# Tuning a minibinder against a RelE/ParE family toxin

The target is a RelE/ParE family toxin from a type II toxin-antitoxin system of Sphingobacteriaceae, and the sequence used may represent just one domain. Its binding site is mostly helical, with aromatic and aliphatic side chains flanked by charged and polar ones.

Target sequence: MEIIWTLTAKNTFKNNIKYLLKEWSKKEVDNFINEVYKKLETLSEYPLIGTLDEDLKCRKFVIVKQITLLYNFEGNNLYLLNFWNNYQKPLKKTTLESYSNSFLISSITS

Starting binder, 70 residues: NEYKELLILLLKTNGSDIKTLVRLLVIISGDDKDEDGVISLLKSVIKASDSDYDTDEVLEEYRKFRSRIR

Folding the sequences together gives this model.
């Protein structure tokens, strides 16, 4: 499958790495990057493996204990929506509906 | 490139782990198949971070990992 990054996924990925570089060891940062790499490879073959959240209308796949990937897919395209930090405030339904609209726009413009 | 600052930060703070750098390059280049753009980004980041990476070695590893993501 082709991997498509939404603007929110890019920003949250970058911010998570910045946070980890500040607060955690080199080993933990390397582990996060390696887990993202492996999990994206897995999702490219098995996009249904993540847990469907019917309220959010997206799938969730834990990358590391601290960070969950929110994603969807359509046809041959895997859309990355958000690298959610599990220790921050819960996502609001309205926010993720906004991400769904943003995903469509990002898919067209990127 | 919006990832340039992130890559510079990684190299300055996380040290010289070539495999981590390469995996990150593969991850962020997934929506851009322009290898010349990746080469230009890599050279700029190495220079800006004042690191001793061998650009040819990093690029060779990048091509290996790139082929594993479809």
């Amino acid at each position: 499958m082709e991997i498509i990054w939404t603007l929110t996924a890019k920003n949250t990925f970058k911010n998570n790495i910045k946070y980890l570089l500040k607060e955690w060891s080199k080993k933990e940062v390397d582990n996060f990057i390696n887990e993202v790499y492996k999990k994206l490879e897995t999702l490219s073959e098995y996009p249904l493996i993540g847990t469907l959240d019917e309220d959010l209308k997206c799938r969730k796949f834990v990358i590391v204990k601290q960070i969950t990937l929110l994603y969807n897919f359509e046809g041959n395209n895997l859309y990355l929506l958000n690298f959610w930090n599990n220790y921050q405030k819960p996502l609001k339904k309205t926010t993720l509906e906004s991400y769904s609209n943003s995903f469509l726009i990002s898919s067209i413009t990127s | 490139n919006e990832y340039k600052e992130l890559l510079i930060l990684l190299l300055k703070t996380n040290g010289s782990d070539i495999k981590t750098l390469v995996r990150l390059l593969v991850i962020i280049s997934g929506d851009d198949k322009d290898e010349d753009g990746v080469i230009s980004l890599l050279k700029s980041v190495i220079k800006a971070s004042d690191s001793d990476y061998d650009t040819d070695e990093v690029l060779e590893e990048y091509r290996k990992f790139r082929s594993r993501i479809r």

All structures and binding outcomes here were computed, not measured. Each round made one or more swaps in the incumbent, the best design so far, and compared the result with it.

## Round 1: L10R

Binder L10, in the first helix, rested against target I33. The L10R mutant was predicted to bind far less avidly than the incumbent. No reliable pose emerged, perhaps because a charge suited this greasy spot poorly.

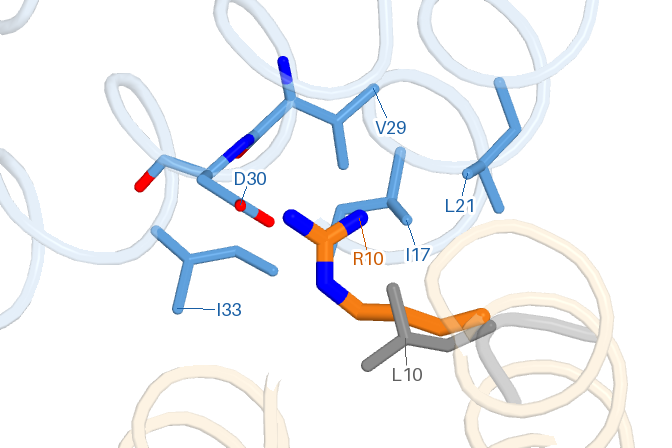
L10R laid onto the earlier pose near target I17, L21, V29, D30 and I33, with the old side chain gray, the new one orange and target residues blue. Dashes in these pictures mark polar contacts in a single prediction; the discussion ignores those that don't recur across predictions.

## Round 2: Y3R

Binder Y3, also in the first helix, only grazed target K10 and F13. Y3R was a large predicted regression, and the binder could not be placed with confidence. Repulsion from target K10 may have contributed, though such light contacts hardly explained the loss.

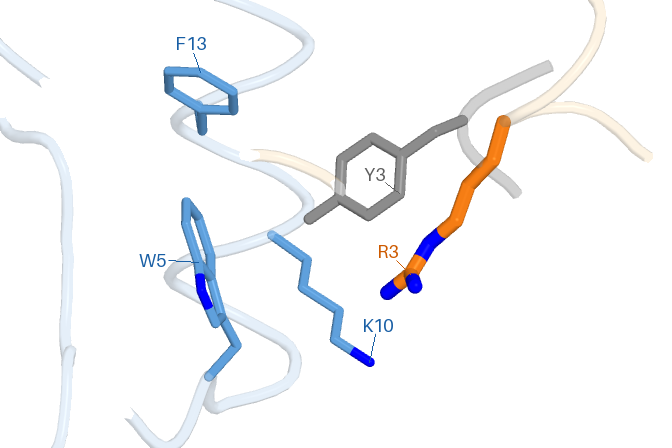
Y3R laid onto the earlier pose near target W5, K10 and F13.

## Round 3: L10K

Lysine replaced binder L10, the leucine lying against target I33. The variant was modelled to bind much less strongly, again without a trustworthy pose. Together with arginine, it suggested that this position disfavored a positive charge.

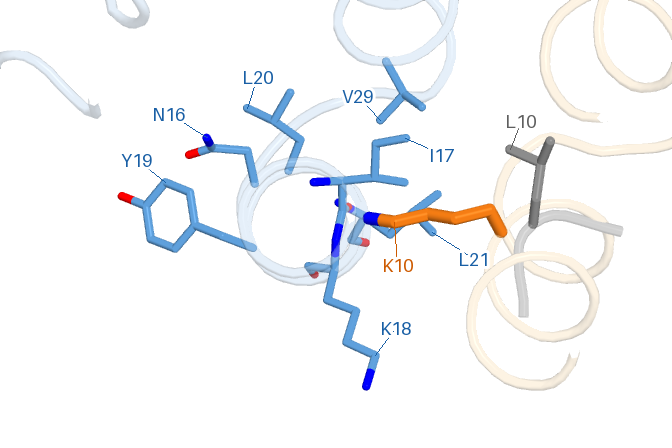
L10K laid onto the earlier pose near target I17, K18, L21 and V29.

## Round 4: L24K and V26A

In the binder's second helix, L24 touched target F13 and I33, and V26 touched target Y37. Predicted binding was severely impaired, and no dependable pose was found. Burying lysine against hydrophobic residues was a plausible cause, but neither swap was tested alone.

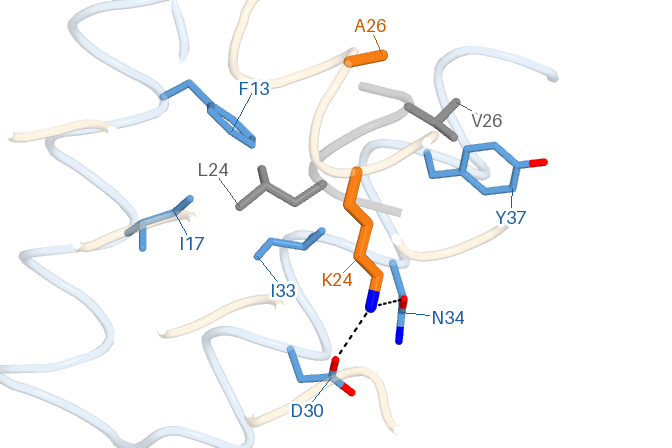
L24K and V26A near target F13, I33 and Y37.

## Round 5: L10Y

This time tyrosine took the place of binder L10, next to target I33. Predicted affinity rose sharply, and L10Y became the incumbent.

The tyrosine kept the contact with target I33, reached target V29 and hydrogen-bonded to target D30. It probably suited the boundary between greasy and polar surface, offering a ring for packing and a hydroxyl for bonding without a charge. The gain came even though binder D31 now lay near the like-charged target E2.

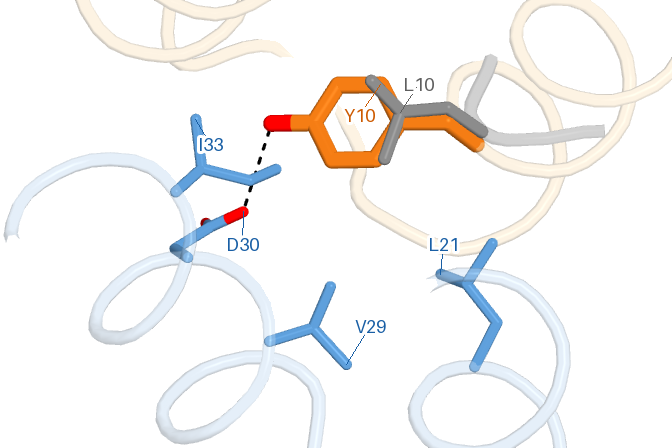
L10Y near target L21, V29, D30 and I33.

## Round 6: R23K

Binder R23, in the second helix, hydrogen-bonded to target N34 and lay against it and target Y37. R23K was predicted to bind better than the incumbent and was carried forward.

Lysine made the same contacts, so they did not explain the gain. Elsewhere, binder R68 settled against target E41 and binder D31 no longer sat near target E2, although binder E2 lost a salt bridge to target K10. The smaller side chain may have let the binder seat more comfortably.

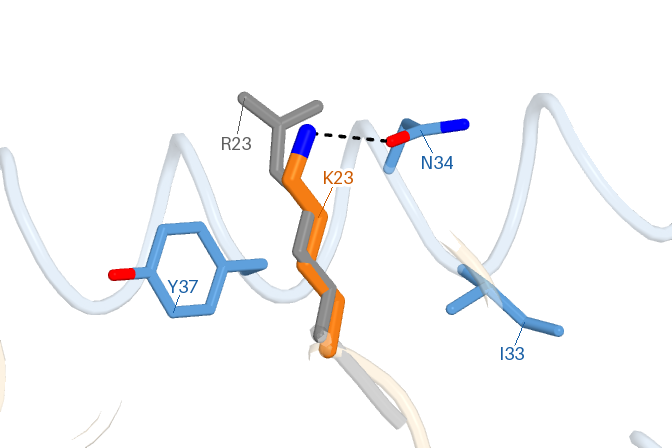
R23K near target I33, N34 and Y37.

## Round 7: L9E

Binder L9, in the first helix, leaned on target L21. The L9E mutant was expected to bind about as well as the incumbent, which stayed. Glutamate still touched target L21, presumably through its carbon stem, with its charge left in solvent.

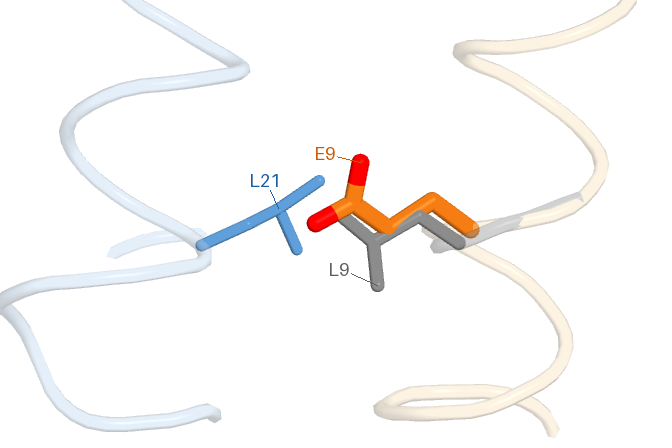
L9E beside target L21.

## Round 8: I39R

Binder I39, in the third helix, had no consistent contact with the target. I39R brought essentially no predicted change and was not kept. Arginine found no partner either, as expected away from the interface.

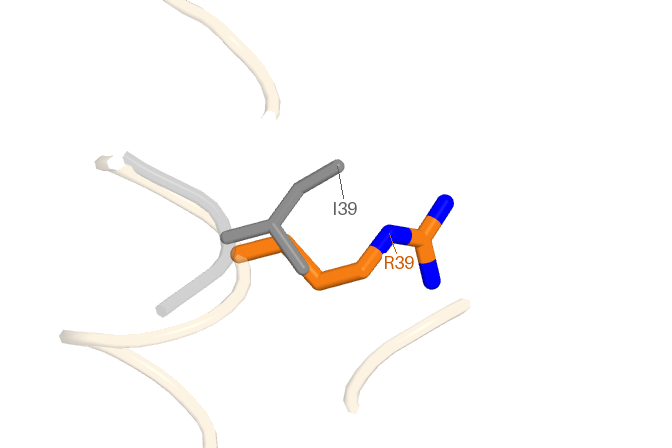
I39R, with no target residue close enough to be drawn.

## Round 9: T20V and F65I

Binder T20, in the second helix, touched target D30 and I33 and hydrogen-bonded to target N34. Binder F65, in the fourth, met target Y37 through packing and a backbone hydrogen bond. The double variant was modelled to bind less strongly, and the incumbent stood.

Valine kept the packing but, lacking a hydroxyl, lost the bond to target N34. Isoleucine preserved both interactions with target Y37, while binder V26 slipped off that ring. The missing bond may have mattered, but the swaps were not separated.

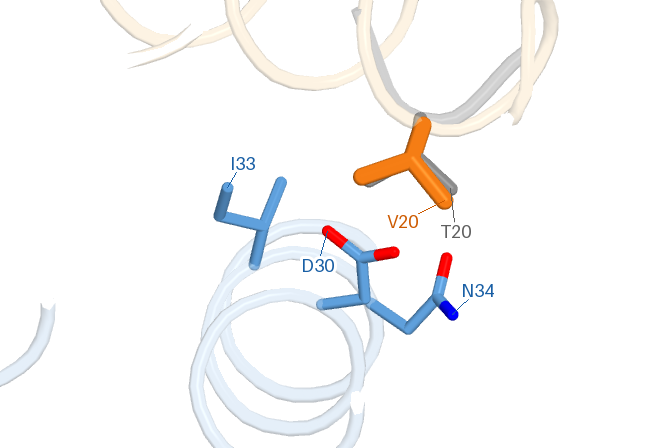
T20V near target D30, I33 and N34.

## Round 10: L6A and K23R

Binder L6, in the first helix, covered target I17 and K18, while binder K23 bonded to target N34 and lay against it and Y37. Predicted binding was badly impaired, so both swaps were dropped.

Alanine touched only target K14. Arginine still bonded to target N34 and touched Y37, but binder N14 and F65 lost hydrogen bonds to target K26 and Y37, respectively. Arginine had already fared worse than lysine here, and the smaller residue at position 6 may have deepened the loss.

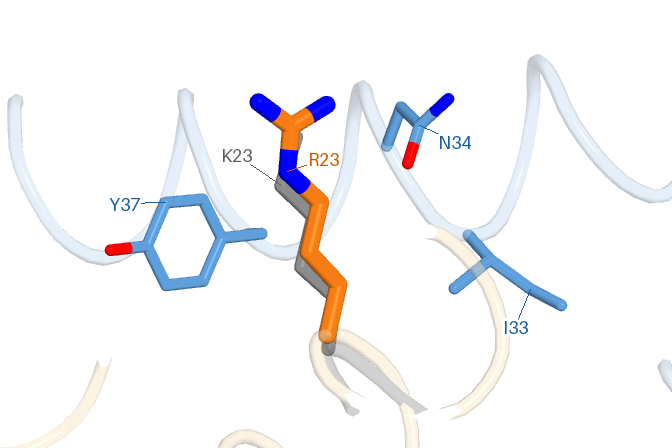
K23R near target I33, N34 and Y37.

## Round 11: I28L

Binder I28, in the second helix, just brushed target F13. With I28L, computed affinity roughly held, and the incumbent remained. Leucine sat more fully on target F13, while binder V26 left target Y37, possibly an even trade.

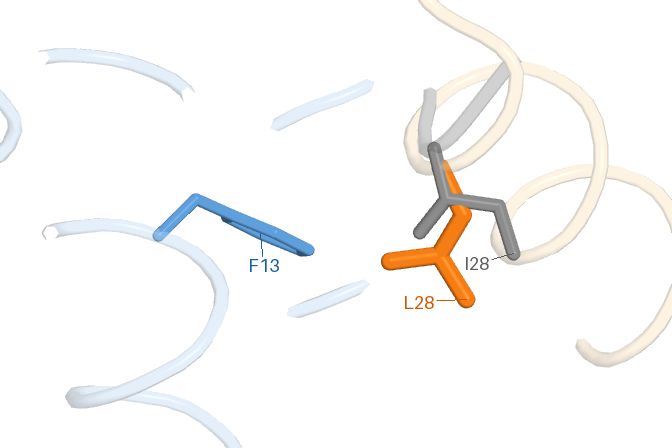
I28L beside target F13.

## Round 12: E2R

Binder E2, near the N-terminus, lay against target K14 and formed a salt bridge with it. E2R was predicted to bind about equally well and was not adopted. Arginine lost the bridge and scarcely reached the lysine, suggesting that this peripheral ion pair contributed little.

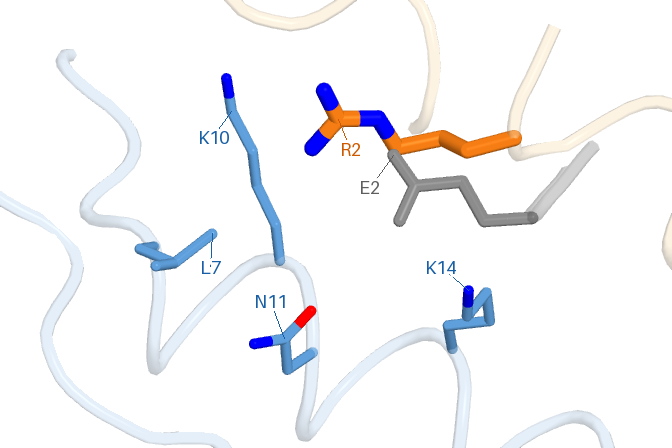
E2R near target L7, K10, N11 and K14.

## Round 13: I69L

Binder I69, in the C-terminal tail, nestled against target I3, Y37, L40 and E41. The I69L mutant was expected to match the incumbent, which was retained. Leucine touched the same residues, so either branched shape appeared to fit.

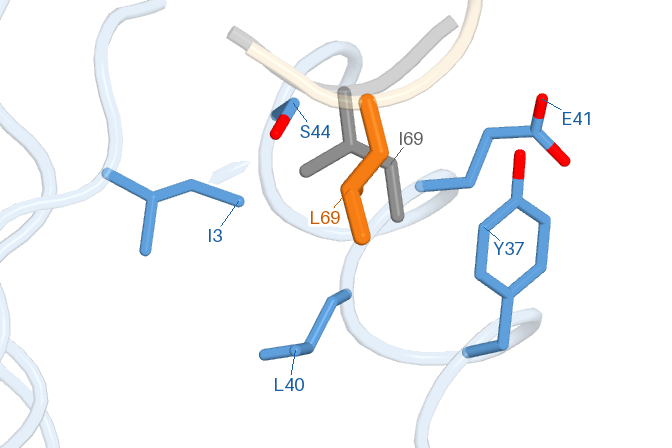
I69L near target I3, Y37, L40 and E41.

## Round 14: N14P and I27L

Binder N14, in the loop after the first helix, touched target K26 and hydrogen-bonded to its backbone. Binder I27, in the second helix, sat among target W5, F13, V36 and Y37. The pair was a predicted improvement and became the incumbent.

Leucine kept the same partners, though binder V26 lost touch with target Y37. Proline only skimmed target K26, but binder Y10 and T13 now packed against that lysine, with Y10 adding a backbone hydrogen bond. Proline may have reshaped the loop, or leucine may have fitted better; neither was tried alone.

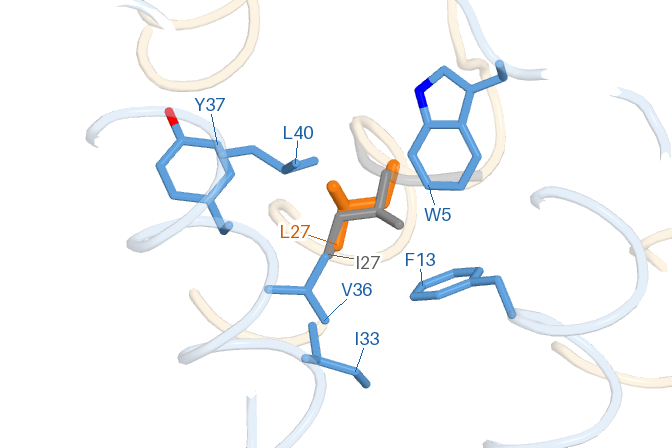
I27L near target W5, F13, V36 and Y37.

## Round 15: T20Q and I69M

Binder T20 touched target D30 and I33 and bonded to target N34, while binder I69 touched target I3, Y37 and E41. This variant was modelled to bind less strongly and was set aside.

Glutamine bonded to target N34 and the backbone of target D30 but left target I33, as did binder Y10. Methionine made no lasting contact. Lost hydrophobic packing probably outweighed the new polar bonding, though neither swap could be singled out.

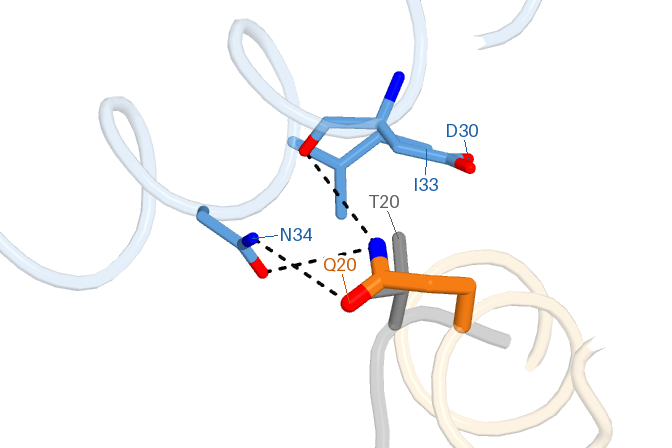
T20Q near target D30, I33 and N34.

## Round 16: G30P

Binder G30, in the loop after the second helix, barely reached target W5. Predicted binding was essentially unchanged, and the incumbent stayed. Proline rested on target W5 and binder T13 met target L21, but these additions apparently counted for little.

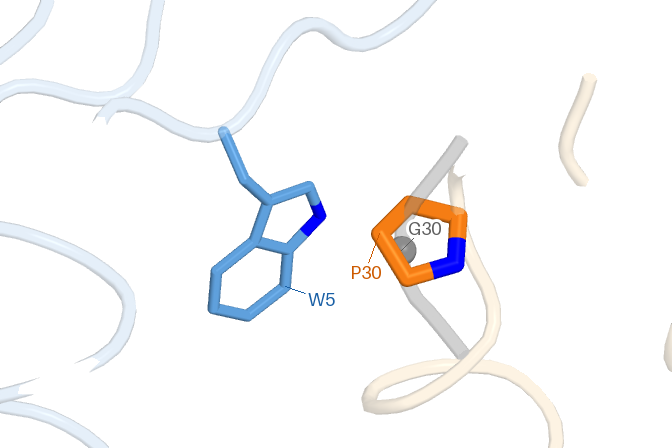
G30P beside target W5.

## The resulting design

The best design carried L10Y, R23K, N14P and I27L. It was predicted to bind far better than the starting binder, with a confidently modelled interface.

Final sequence: NEYKELLILYLKTPGSDIKTLVKLLVLISGDDKDEDGVISLLKSVIKASDSDYDTDEVLEEYRKFRSRIR

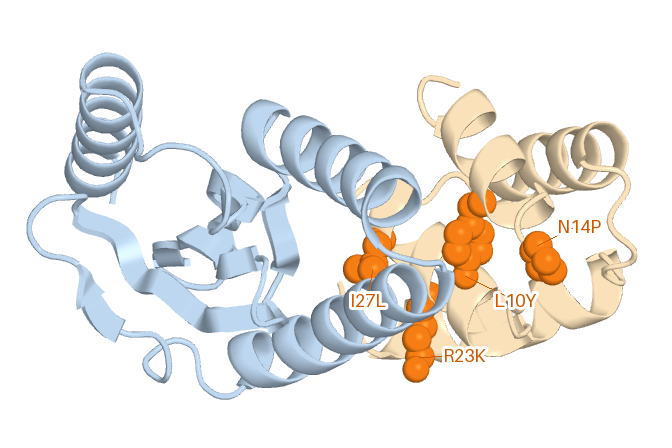
The whole final complex, with the target pale blue, the binder pale orange and side chains that differ from the start as orange spheres.

## What this target wants

The predictions favored a hydrophobic center, with binder L24 and L27 covering target W5, F13, I33, V36 and Y37, and binder L6 covering target I17 and K18. The clearest preference was for tyrosine at binder position 10, joining target V29, I33 and D30. Near target N34, the models favored lysine over arginine at binder position 23, and both variants that replaced binder T20 fared worse, albeit with second swaps. Binder P14 and L27 were favored as a pair. At the far end, binder F65, R68 and I69 gathered around target Y37 and E41, with leucine serving equally at 69.

The predictions argued against positive charges at binder positions 3 and 10 and, less certainly, against lysine at 24 or alanine at 6. Binder positions 2, 9, 28, 30 and 39 tolerated the swaps tried but offered no predicted gain.